# Substitutions in an antibody Fv modelled against a MoaD/ThiS family protein

Target, a MoaD/ThiS family protein from *Xylanibacillus composti*: MKVMFSANGKLREALKGDVELYIEASSCSLHDAIRLVGEQLQPGQRDLLLDEDQHTVHQHILLAVNDEMVTEDEWLRDGDRISVLMPMAGG

Starting antibody Fv: VH: EVQLVESGGGLVQPGGSLRLSCAASGFDEEQPKMSWVRQAPGKGLEWVATIQVIRGKIYYLDSVKGRFTISRDSSKNTLYLQMNSLRAEDTAVYYCAPRPFLQGSYWGQGTLVTVSS VL: DIQMTQSPSSLSASVGDRVTITCKASQNIIIVLAWYQQKPGKAPKTLIYLASNLNTGVPSRFSGSGSGTDFTLTISSLQPEDFATYFCLQLFSKDWTFGQGTKVEIK

The predicted pose of the binder on its target:
Amino acid sequence: MKVMFSANGKLREALKGDVELYIEASSCSLHDAIRLVGEQLQPGQRDLLLDEDQHTVHQHILLAVNDEMVTEDEWLRDGDRISVLMPMAGG
Amino acid sequence: EVQLVESGGGLVQPGGSLRLSCAASGFDEEQPKMSWVRQAPGKGLEWVATIQVIRGKIYYLDSVKGRFTISRDSSKNTLYLQMNSLRAEDTAVYYCAPRPFLQGSYWGQGTLVTVSS
Amino acid sequence: DIQMTQSPSSLSASVGDRVTITCKASQNIIIVLAWYQQKPGKAPKTLIYLASNLNTGVPSRFSGSGSGTDFTLTISSLQPEDFATYFCLQLFSKDWTFGQGTKVEIK
């Protein structure tokens, strides 16, 4: 399946724009898709997205699929548009 | 340039029907969500309906469920609101608003629906 | 559904004044809140998205803050073009809810 991954702020810079993610499955969890995107980041940049243990997305990060608020347990389908948003408050 | 043009409003009697249209142009990419929002004269804003374009999920304000139908023509990038069994309390300016969630949403000029005997 | 309570419902202010408008959500919406400006006879205009992010083309005298249930829109130095009605909107749930609006009038 194919999904589009979008972010804002420093995370968007680290990803160098939007990311098309190709997954050899008919569906997967948002958690697993985010871990796959994290593998494209430099080790020092991965902490923008993932907890130090890299088991969960940081709690301050907002997740949306097709502009609806979701948790990382959300199941993805072909064509889904994923948004990962950092609050713009510094820090 | 992004443009949203609503049309199809007018004067209708209670129990009547109208079909609103919103023609969208100038977007760089397909909008994942499109919504209708209304404003009664001298009142605040009220969300009416949303269609999620990619998965086809549809949500309605409780008071319009069963009377209103949101739909989209994928070939024309046009949003519709079919309004049946209209009531006086449906009198409002109706706006379409794609993607209000993230970057600044765009609003059309609205189309007035007046339900009066 | 999530109720949004806006305060005040109206205020009078002079050019140059600092104006503060608040919104309270009936439950935690994190930062999933937007602010809109509406002038008479015109469509709403987006000012702030995700509680604190300034929309493109919006003057820097506008700012948004808050998280959870309490949110604030601030105009640091009111200008003649800022006399309008301001609304908050929660987008956290499927059933979007607007605040009732705050009318800012010239003193």
């Amino acid at each position: 399946m194919k999904v589009m991954f979008s972010a804002n702020g420093k995370l968007r810079e680290a990803l160098k724009g939007d990311v098309e993610l190709y997954i050899e499955a008919s569906s997967c969890s948002l958690h697993d898709a985010i871990r796959l995107v994290g593998e494209q980041l430099q080790p020092g940049q991965r902490d923008l997205l993932l907890d130090e243990d890299q088991h969960t997305v940081h709690q301050h990060i907002l997740l949306a699929v097709n502009d609806e608020m979701v948790t990382e347990d959300e199941w993805l389908r072909d064509g889904d548009r994923i948004s990962v948003l950092m609050p713009m408050a510094g820090g | 340039e992004v443009q949203l043009v609503e049309s199809g409003g007018g004067l209708v009697q209670p129990g009547g029907s109208l079909r609103l249209s919103c023609a969208a142009s100038g977007f760089d990419e397909e909008q994942p969500k499109m919504s209708w929002v209304r404003q009664a004269p001298g009142k605040g804003l009220e969300w009416v309906a949303t269609i999620q374009v990619i998965r086809g999920k549809i949500y309605y304000l409780d008071s319009v469920k069963g009377r209103f139908t949101i739909s989209r023509d994928s070939s024309k990038n046009t949003l519709y609101l079919q309004m049946n069994s209209l009531r006086a309390e449906d009198t409002a300016v109706y706006y379409c608003a794609p993607r209000p969630f993230l970057q600044g949403s765009y609003w059309g000029q609205g189309t007035l629906v007046t339900v009066s005997s | 559904d999530i109720q949004m309570t806006q305060s005040p419902s109206s205020l009078s202010a002079s050019v140059g004044d600092r104006v503060t408008i608040t919104c309270k959500a009936s439950q935690n919406i994190i930062i999933v809140l937007a602010w809109y400006q509406q002038k008479p006879g015109k469509a709403p205009k987006t000012l702030i998205y995700l509680a604190s992010n300034l929309n493109t083309g919006v003057p820097s005298r506008f700012s948004g803050s808050g998280s959870g249930t309490d949110f604030t829109l601030t105009i640091s130095s009111l200008q003649p073009e800022d006399f309008a009605t301001y609304f908050c909107l929660q987008l956290f749930s499927k059933d979007w809810t607007f605040g009732q609006g705050t009318k800012v009038e010239i003193k």

Computation, rather than experiment, supplied every structure and binding outcome described here. Binder residues are marked HC (heavy chain) or LC (light chain), and unmarked residues belong to the target. Numbering is sequential along each chain.

The site had a polar side and a hydrophobic side. The HC met the loop bearing N66, D67 and E68, a second loop running from E74 to D80, and the strand residue R81. The LC and the tip of CDR-H3 covered L62, A64, M69, L85 and P87. Each candidate was built from and compared with the template, the best design up to that point.

## HC K33N, HC Q52S and LC V32Y

The predicted consequence of these substitutions was a loss of binding. In the template, HC K33 of CDR-H1 hydrogen-bonded to the D67 backbone, HC Q52 of CDR-H2 hydrogen-bonded to E68, and LC V32 of CDR-L1 rested against M69. The candidate could not be placed reliably on the target. Shorter polar side chains may have fallen short of the acidic loop, or tyrosine may have crowded M69.

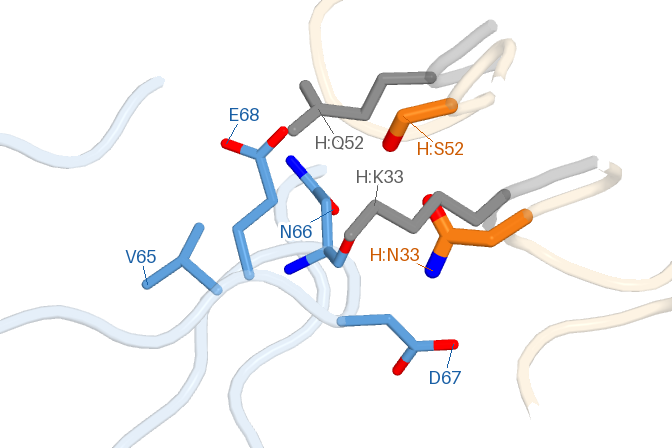
HC K33N and HC Q52S, overlaid on the template's pose near N66, D67 and E68, with old side chains gray, new ones orange and target residues blue. These views use one predicted model apiece and draw its polar contacts as dashes; the text goes by what most predictions agree on, which may be fewer bonds.

## HC R55K

With HC R55K, the binder was expected to underperform the template. This CDR-H2 arginine formed salt bridges with E74 and D80, hydrogen-bonded to the W75 backbone and lay against R77. Lysine preserved the charge, yet no dependable pose emerged. The likely lesson was that one amino group could not replace a broad guanidinium group serving several acceptors at once.

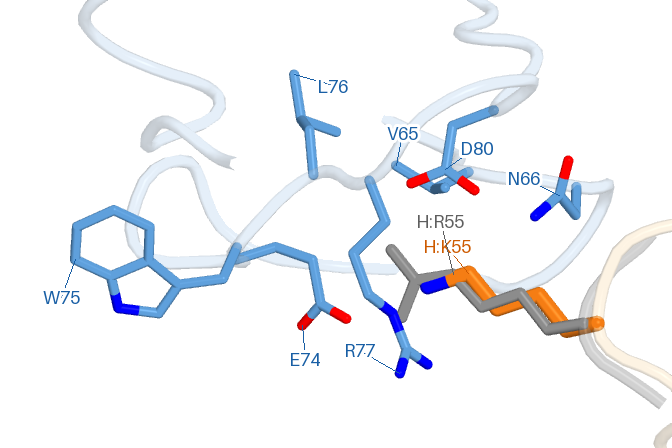
HC R55K beside E74, W75, R77 and D80.

## HC Q52N and HC R55Y

Predicted binding after HC Q52N and HC R55Y was worse than that of the template, and the pose was uncertain. Asparagine shortened the side chain that reached E68, while tyrosine offered no positive charge to E74 and D80. Either change could have contributed.

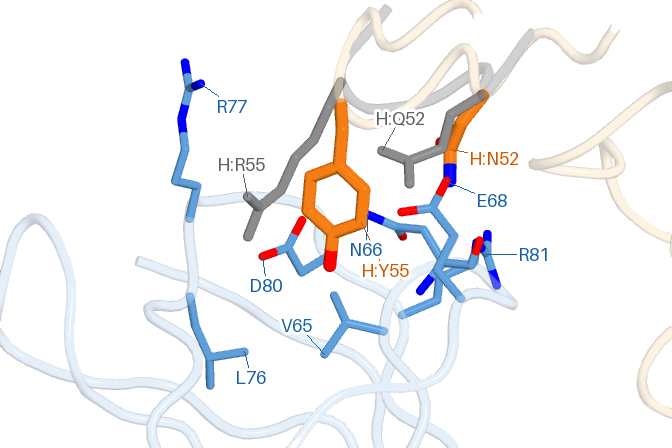
HC R55Y and HC Q52N, overlaid on the template's pose near N66, E68, R77 and D80.

## HC P32G, HC F101L and LC S52Q

Against the target, this variant was computed to perform better, and it became the template. In CDR-H3, HC F101 had touched A64, D67, M69 and L85. Leucine kept D67 and L85 and added a hydrogen bond from its backbone to D67. HC G32 gave up most of proline's contact with N66 and D67, while LC Q52 in CDR-L2 reached M88, which serine had only grazed.

Elsewhere, HC L102 gained S6 and LC K94 gained E68, although HC K33 lost its bond to the D67 backbone. Smaller side chains may have let the HC loops settle more closely, but no substitution could be credited individually.

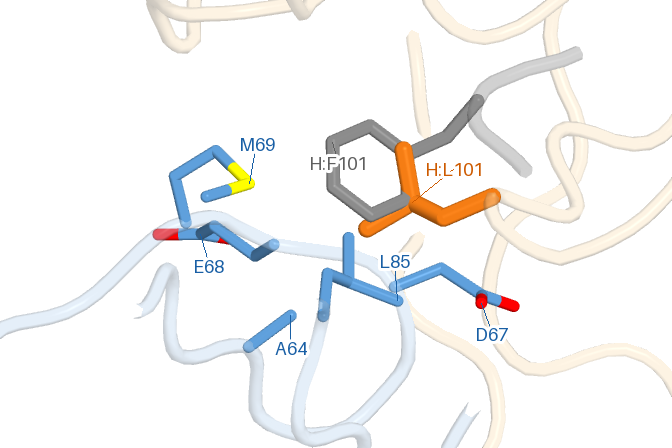
HC F101L among A64, D67, M69 and L85.

## HC R55F and HC Y59F

The modelled consequence of this pair was a large loss, with no trustworthy pose. Both substitutions stripped polar groups from CDR-H2. Phenylalanine could reproduce neither the salt bridges of HC R55 to E74 and D80 nor the hydrogen bond from the HC Y59 hydroxyl to E68. Nonpolar rings probably left those carboxylates without partners.

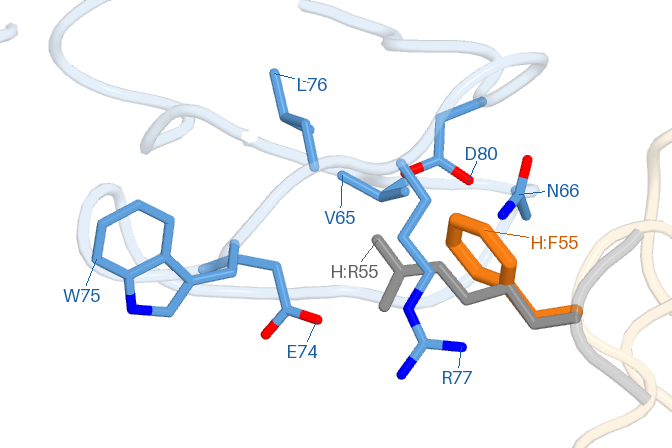
HC R55F, overlaid on the template's pose near E74, W75, R77 and D80.

## HC R99F

Once HC R99F was included, the binder was predicted to outbind the template, and the substitution was kept. This CDR-H3 arginine had formed a salt bridge with D67 in the starting design, but by now it scarcely reached that residue, and phenylalanine did no more. HC E29 gained packing against R81, while HC L101 lost L85 and LC I31 lost L62. These contacts did not explain the improvement; an effect on loop shape was one possibility.

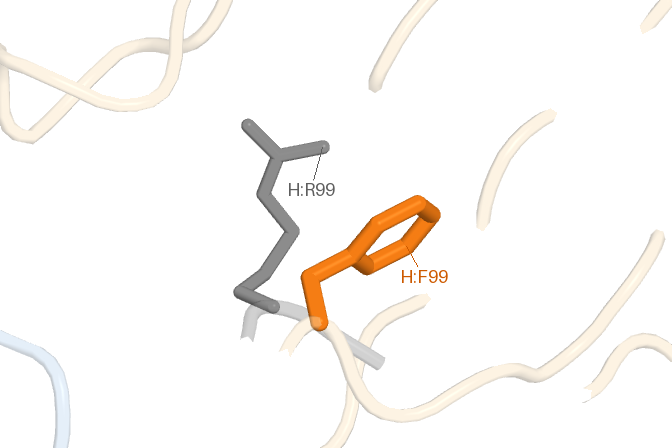
HC R99F, with no target residue close enough to be drawn.

## LC L50F, LC L91G and LC F92L

Modelled binding after these substitutions was far worse than that of the template, and the complex had no reliable arrangement. LC L50 in CDR-L2 had lain against L85, whereas LC L91 and LC F92 in CDR-L3 only brushed M69. A bulkier ring may have fitted poorly beside L85, or the smaller residues may have left CDR-L3 unsupported.

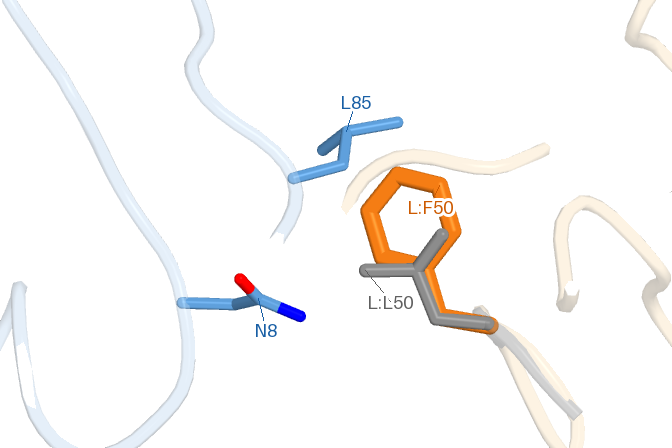
LC L50F, overlaid on the template's pose near N8 and L85.

## HC G32I, HC L102I and LC I30V

This variant performed on par with the template in the predictions and was not carried forward. HC L102 had spread across S6, A7, N8, S83 and L85, but isoleucine retained only L85. LC V30 kept L62 and lost P87. In exchange, HC I32 met N66 and R81, and HC K57 formed a salt bridge with E68. Along with smaller shifts nearby, these gains and losses appeared to cancel.

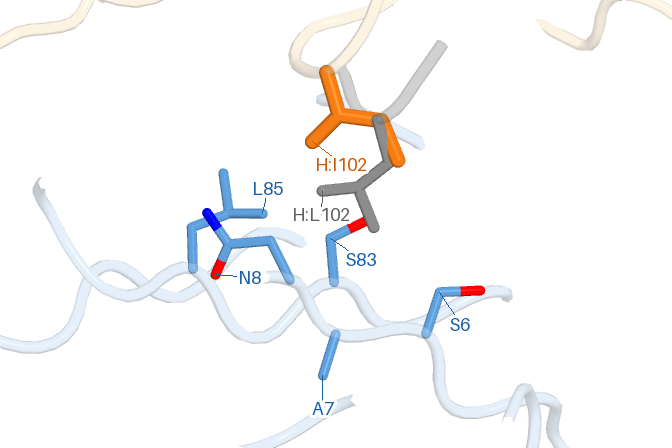
HC L102I beside S6, A7, N8, S83 and L85.

## HC Q52N

On its own, HC Q52N brought a predicted loss. Glutamine had hydrogen-bonded to E68, while asparagine, one methylene shorter, only skimmed N66 and E68. HC E29 also lost its salt bridge with R81, and HC I54 lost G79, although HC L101 regained L85. Shortening this side chain seemed to disturb the HC interface well beyond the substituted position.

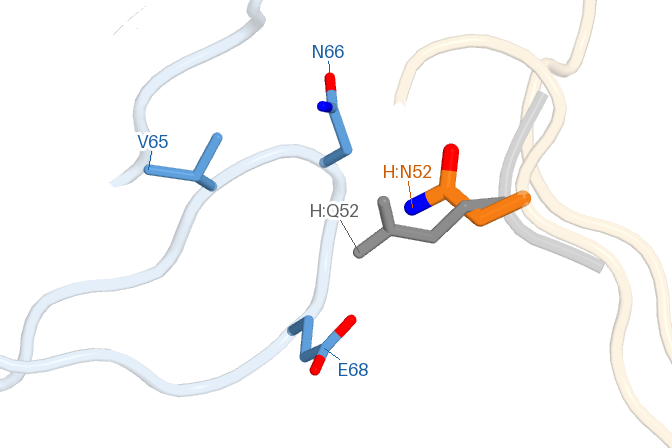
HC Q52N near V65, N66 and E68.

## HC E29D

With HC E29D, the binder was expected to track the template closely, and the template stayed unchanged. The CDR-H1 glutamate had formed a salt bridge with R81 but also sat near the like charge of D18. Aspartate made no lasting target contact. Losing an attraction and a repulsion together may have cost little overall.

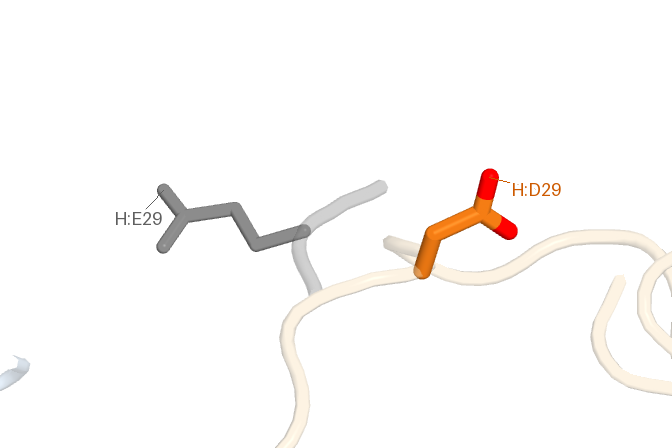
HC E29D, with the old binder overlaid on the new pose and no target residue close enough to be drawn.

## HC E29I, HC K33Y and HC L101I

Computed binding after these substitutions was worse than that of the template. HC I29 had no persistent contact, so the salt bridge with R81 disappeared. HC Y33 lay along N66, D67 and E68 and hydrogen-bonded to E68, but lacked lysine's charge and its bond to the D67 backbone. HC I101 preserved the backbone bond to D67 and added L85. Since HC E29D had shed the same salt bridge without evident cost, removing a positive charge beside the acidic loop was a plausible, though unisolated, cause.

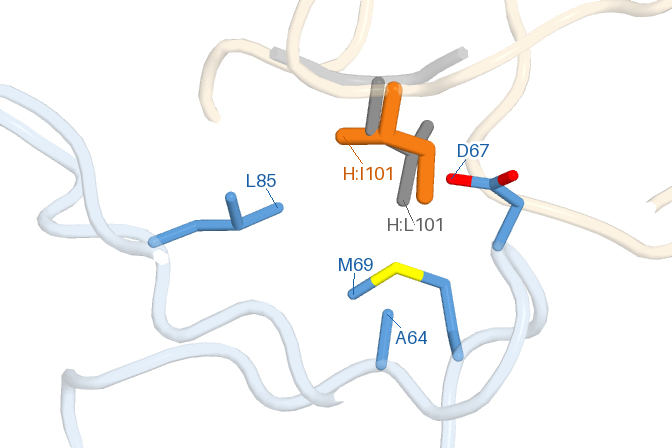
HC L101I among A64, D67, M69 and L85.

## LC I31F

Against the target, the LC I31F variant was predicted to perform better, and it became the template. In CDR-L1, isoleucine had been touching only P87, whereas phenylalanine spanned L62, L85, M86 and P87. HC L101 also recovered L85, while LC I30 gave up P87. The broad aromatic ring probably covered this hydrophobic patch more completely, shielding more of it from water.

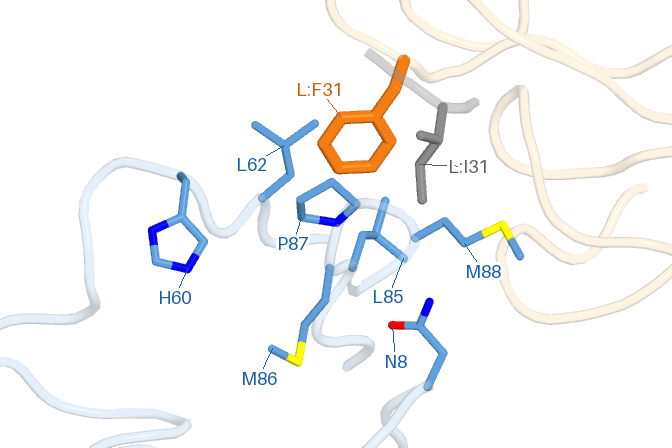
LC I31F beside L62, L85, M86 and P87.

## HC Q52N with LC F31 in place

The computed consequence of HC Q52N in this template was a loss. This time asparagine kept the hydrogen bond to E68. However, the backbone bonds from HC E30 to R81 and from HC G32 to D67 vanished, as did a salt bridge between HC K33 and E68; LC N53 gained only M88. In both tests of this substitution alone, CDR-H1 lost contacts, suggesting that glutamine's length let it reach E68 while its neighbours stayed seated.

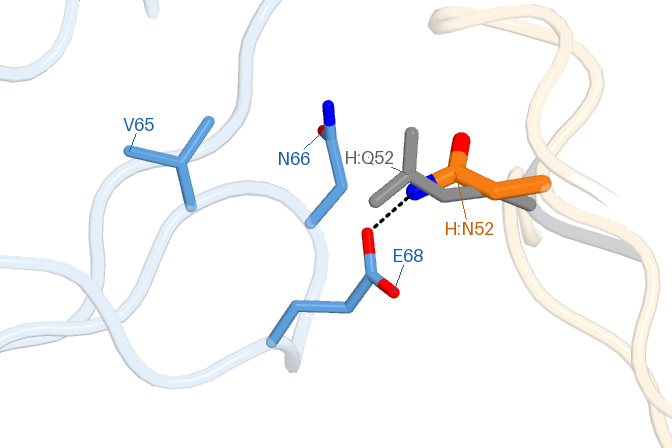
HC Q52N with target residues V65, N66 and E68.

## LC Q52S

With LC Q52S, the binder was predicted to stay level with the template, which was retained. Restoring the original serine reduced the packing against M88 to a glancing touch. That contact apparently mattered little, which pointed to the two HC substitutions as the likelier source of the gain when LC Q52 first appeared.

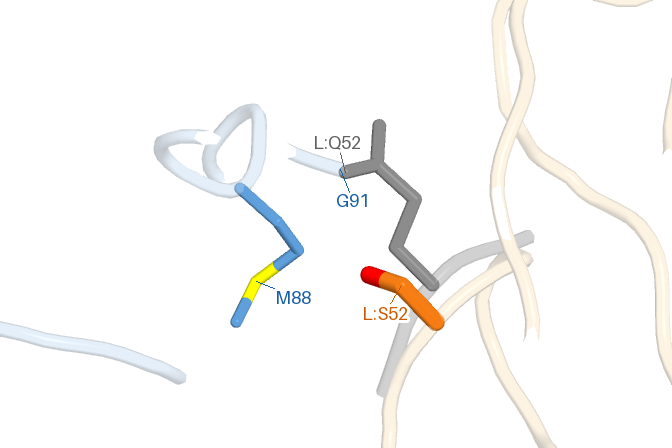
LC Q52S near M88 and G91.

## HC K33I, LC I30L and LC V32T

Predicted binding after these substitutions was far worse than that of the template. HC I33 still touched D67 but lost both the packing and the salt bridge with E68. LC L30 kept L62 and LC T32 kept M69, though threonine brought a hydroxyl to a nonpolar neighbour. HC L102 also lost A7 and S83. The missing lysine charge was the clearest suspect, but the LC changes may have shared the blame.

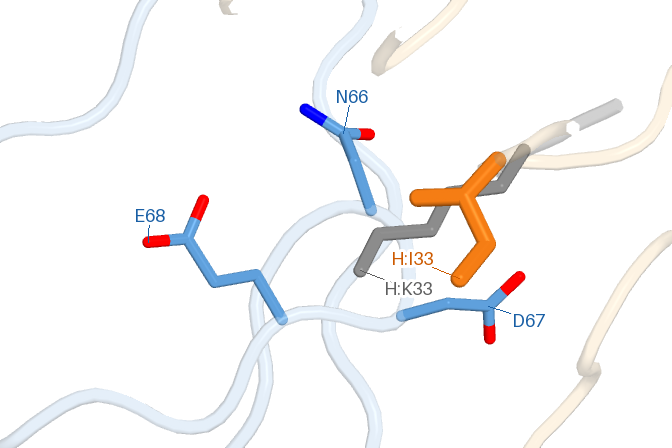
HC K33I beside N66, D67 and E68.

## LC Q52S and LC N53T

This variant outperformed the template in the predictions and replaced it. LC S52 traded glutamine's packing against M88 for faint contact with M88 and G91. LC N53 had grazed N8 and M88, and threonine grazed only M88. Because LC Q52S alone had been neutral, the gain seemed to depend on LC N53T, by itself or together with the serine. The sparse contacts did not reveal why.

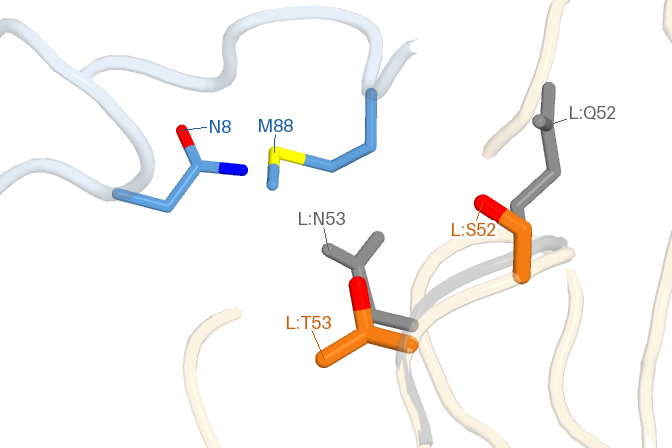
LC Q52S and LC N53T near N8 and M88.

## The final design

That last candidate was the best overall, with a confidently modelled interface and predicted binding far better than that of the starting design. It carried HC P32G, HC R99F, HC F101L, LC I31F and LC N53T, with LC position 52 returned to serine.

Final sequence: VH: EVQLVESGGGLVQPGGSLRLSCAASGFDEEQGKMSWVRQAPGKGLEWVATIQVIRGKIYYLDSVKGRFTISRDSSKNTLYLQMNSLRAEDTAVYYCAPFPLLQGSYWGQGTLVTVSS VL: DIQMTQSPSSLSASVGDRVTITCKASQNIIFVLAWYQQKPGKAPKTLIYLASTLNTGVPSRFSGSGSGTDFTLTISSLQPEDFATYFCLQLFSKDWTFGQGTKVEIK

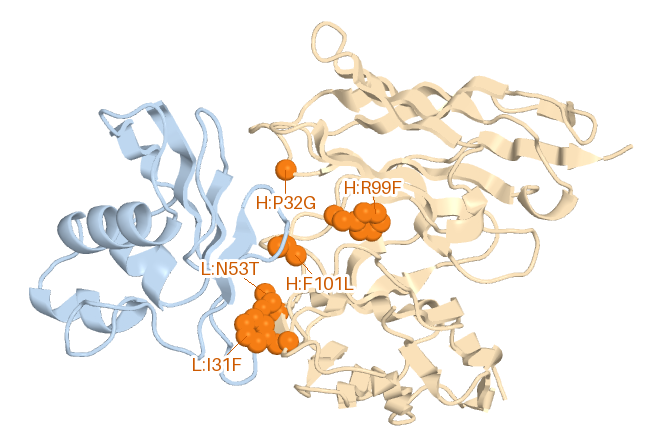
The final complex, with the target pale blue, the binder pale orange and side chains that differ from the start shown as orange spheres.

## What the target wanted from a binder

On the polar side, the predictions favored long side chains able to pair with carboxylates: arginine at HC 55 for E74, D80 and the W75 backbone, and glutamine at HC 52 for E68. Lysine at HC 33 and tyrosine at HC 59 also served E68, although their replacements were tested only in combinations. Backbone hydrogen bonds from HC G32 and HC L101 to D67, and from HC E30 to R81, completed this network.

On the hydrophobic side, they favored phenylalanine at LC 31 across L62, L85, M86 and P87. It was supported by leucines at HC 101 and HC 102 against L85, LC I30 against L62 and LC V32 against M69. Phenylalanine at HC 99 and threonine at LC 53 were also favored despite little direct contact, while HC 29 and LC 52 tolerated shorter side chains.

The predictions argued against replacing HC R55, even with lysine, against shortening HC Q52, and against setting nonpolar side chains opposite the acidic loops. With less certainty, they also discouraged removing the charge of HC K33 or reshaping LC L50, LC L91 and LC F92 together.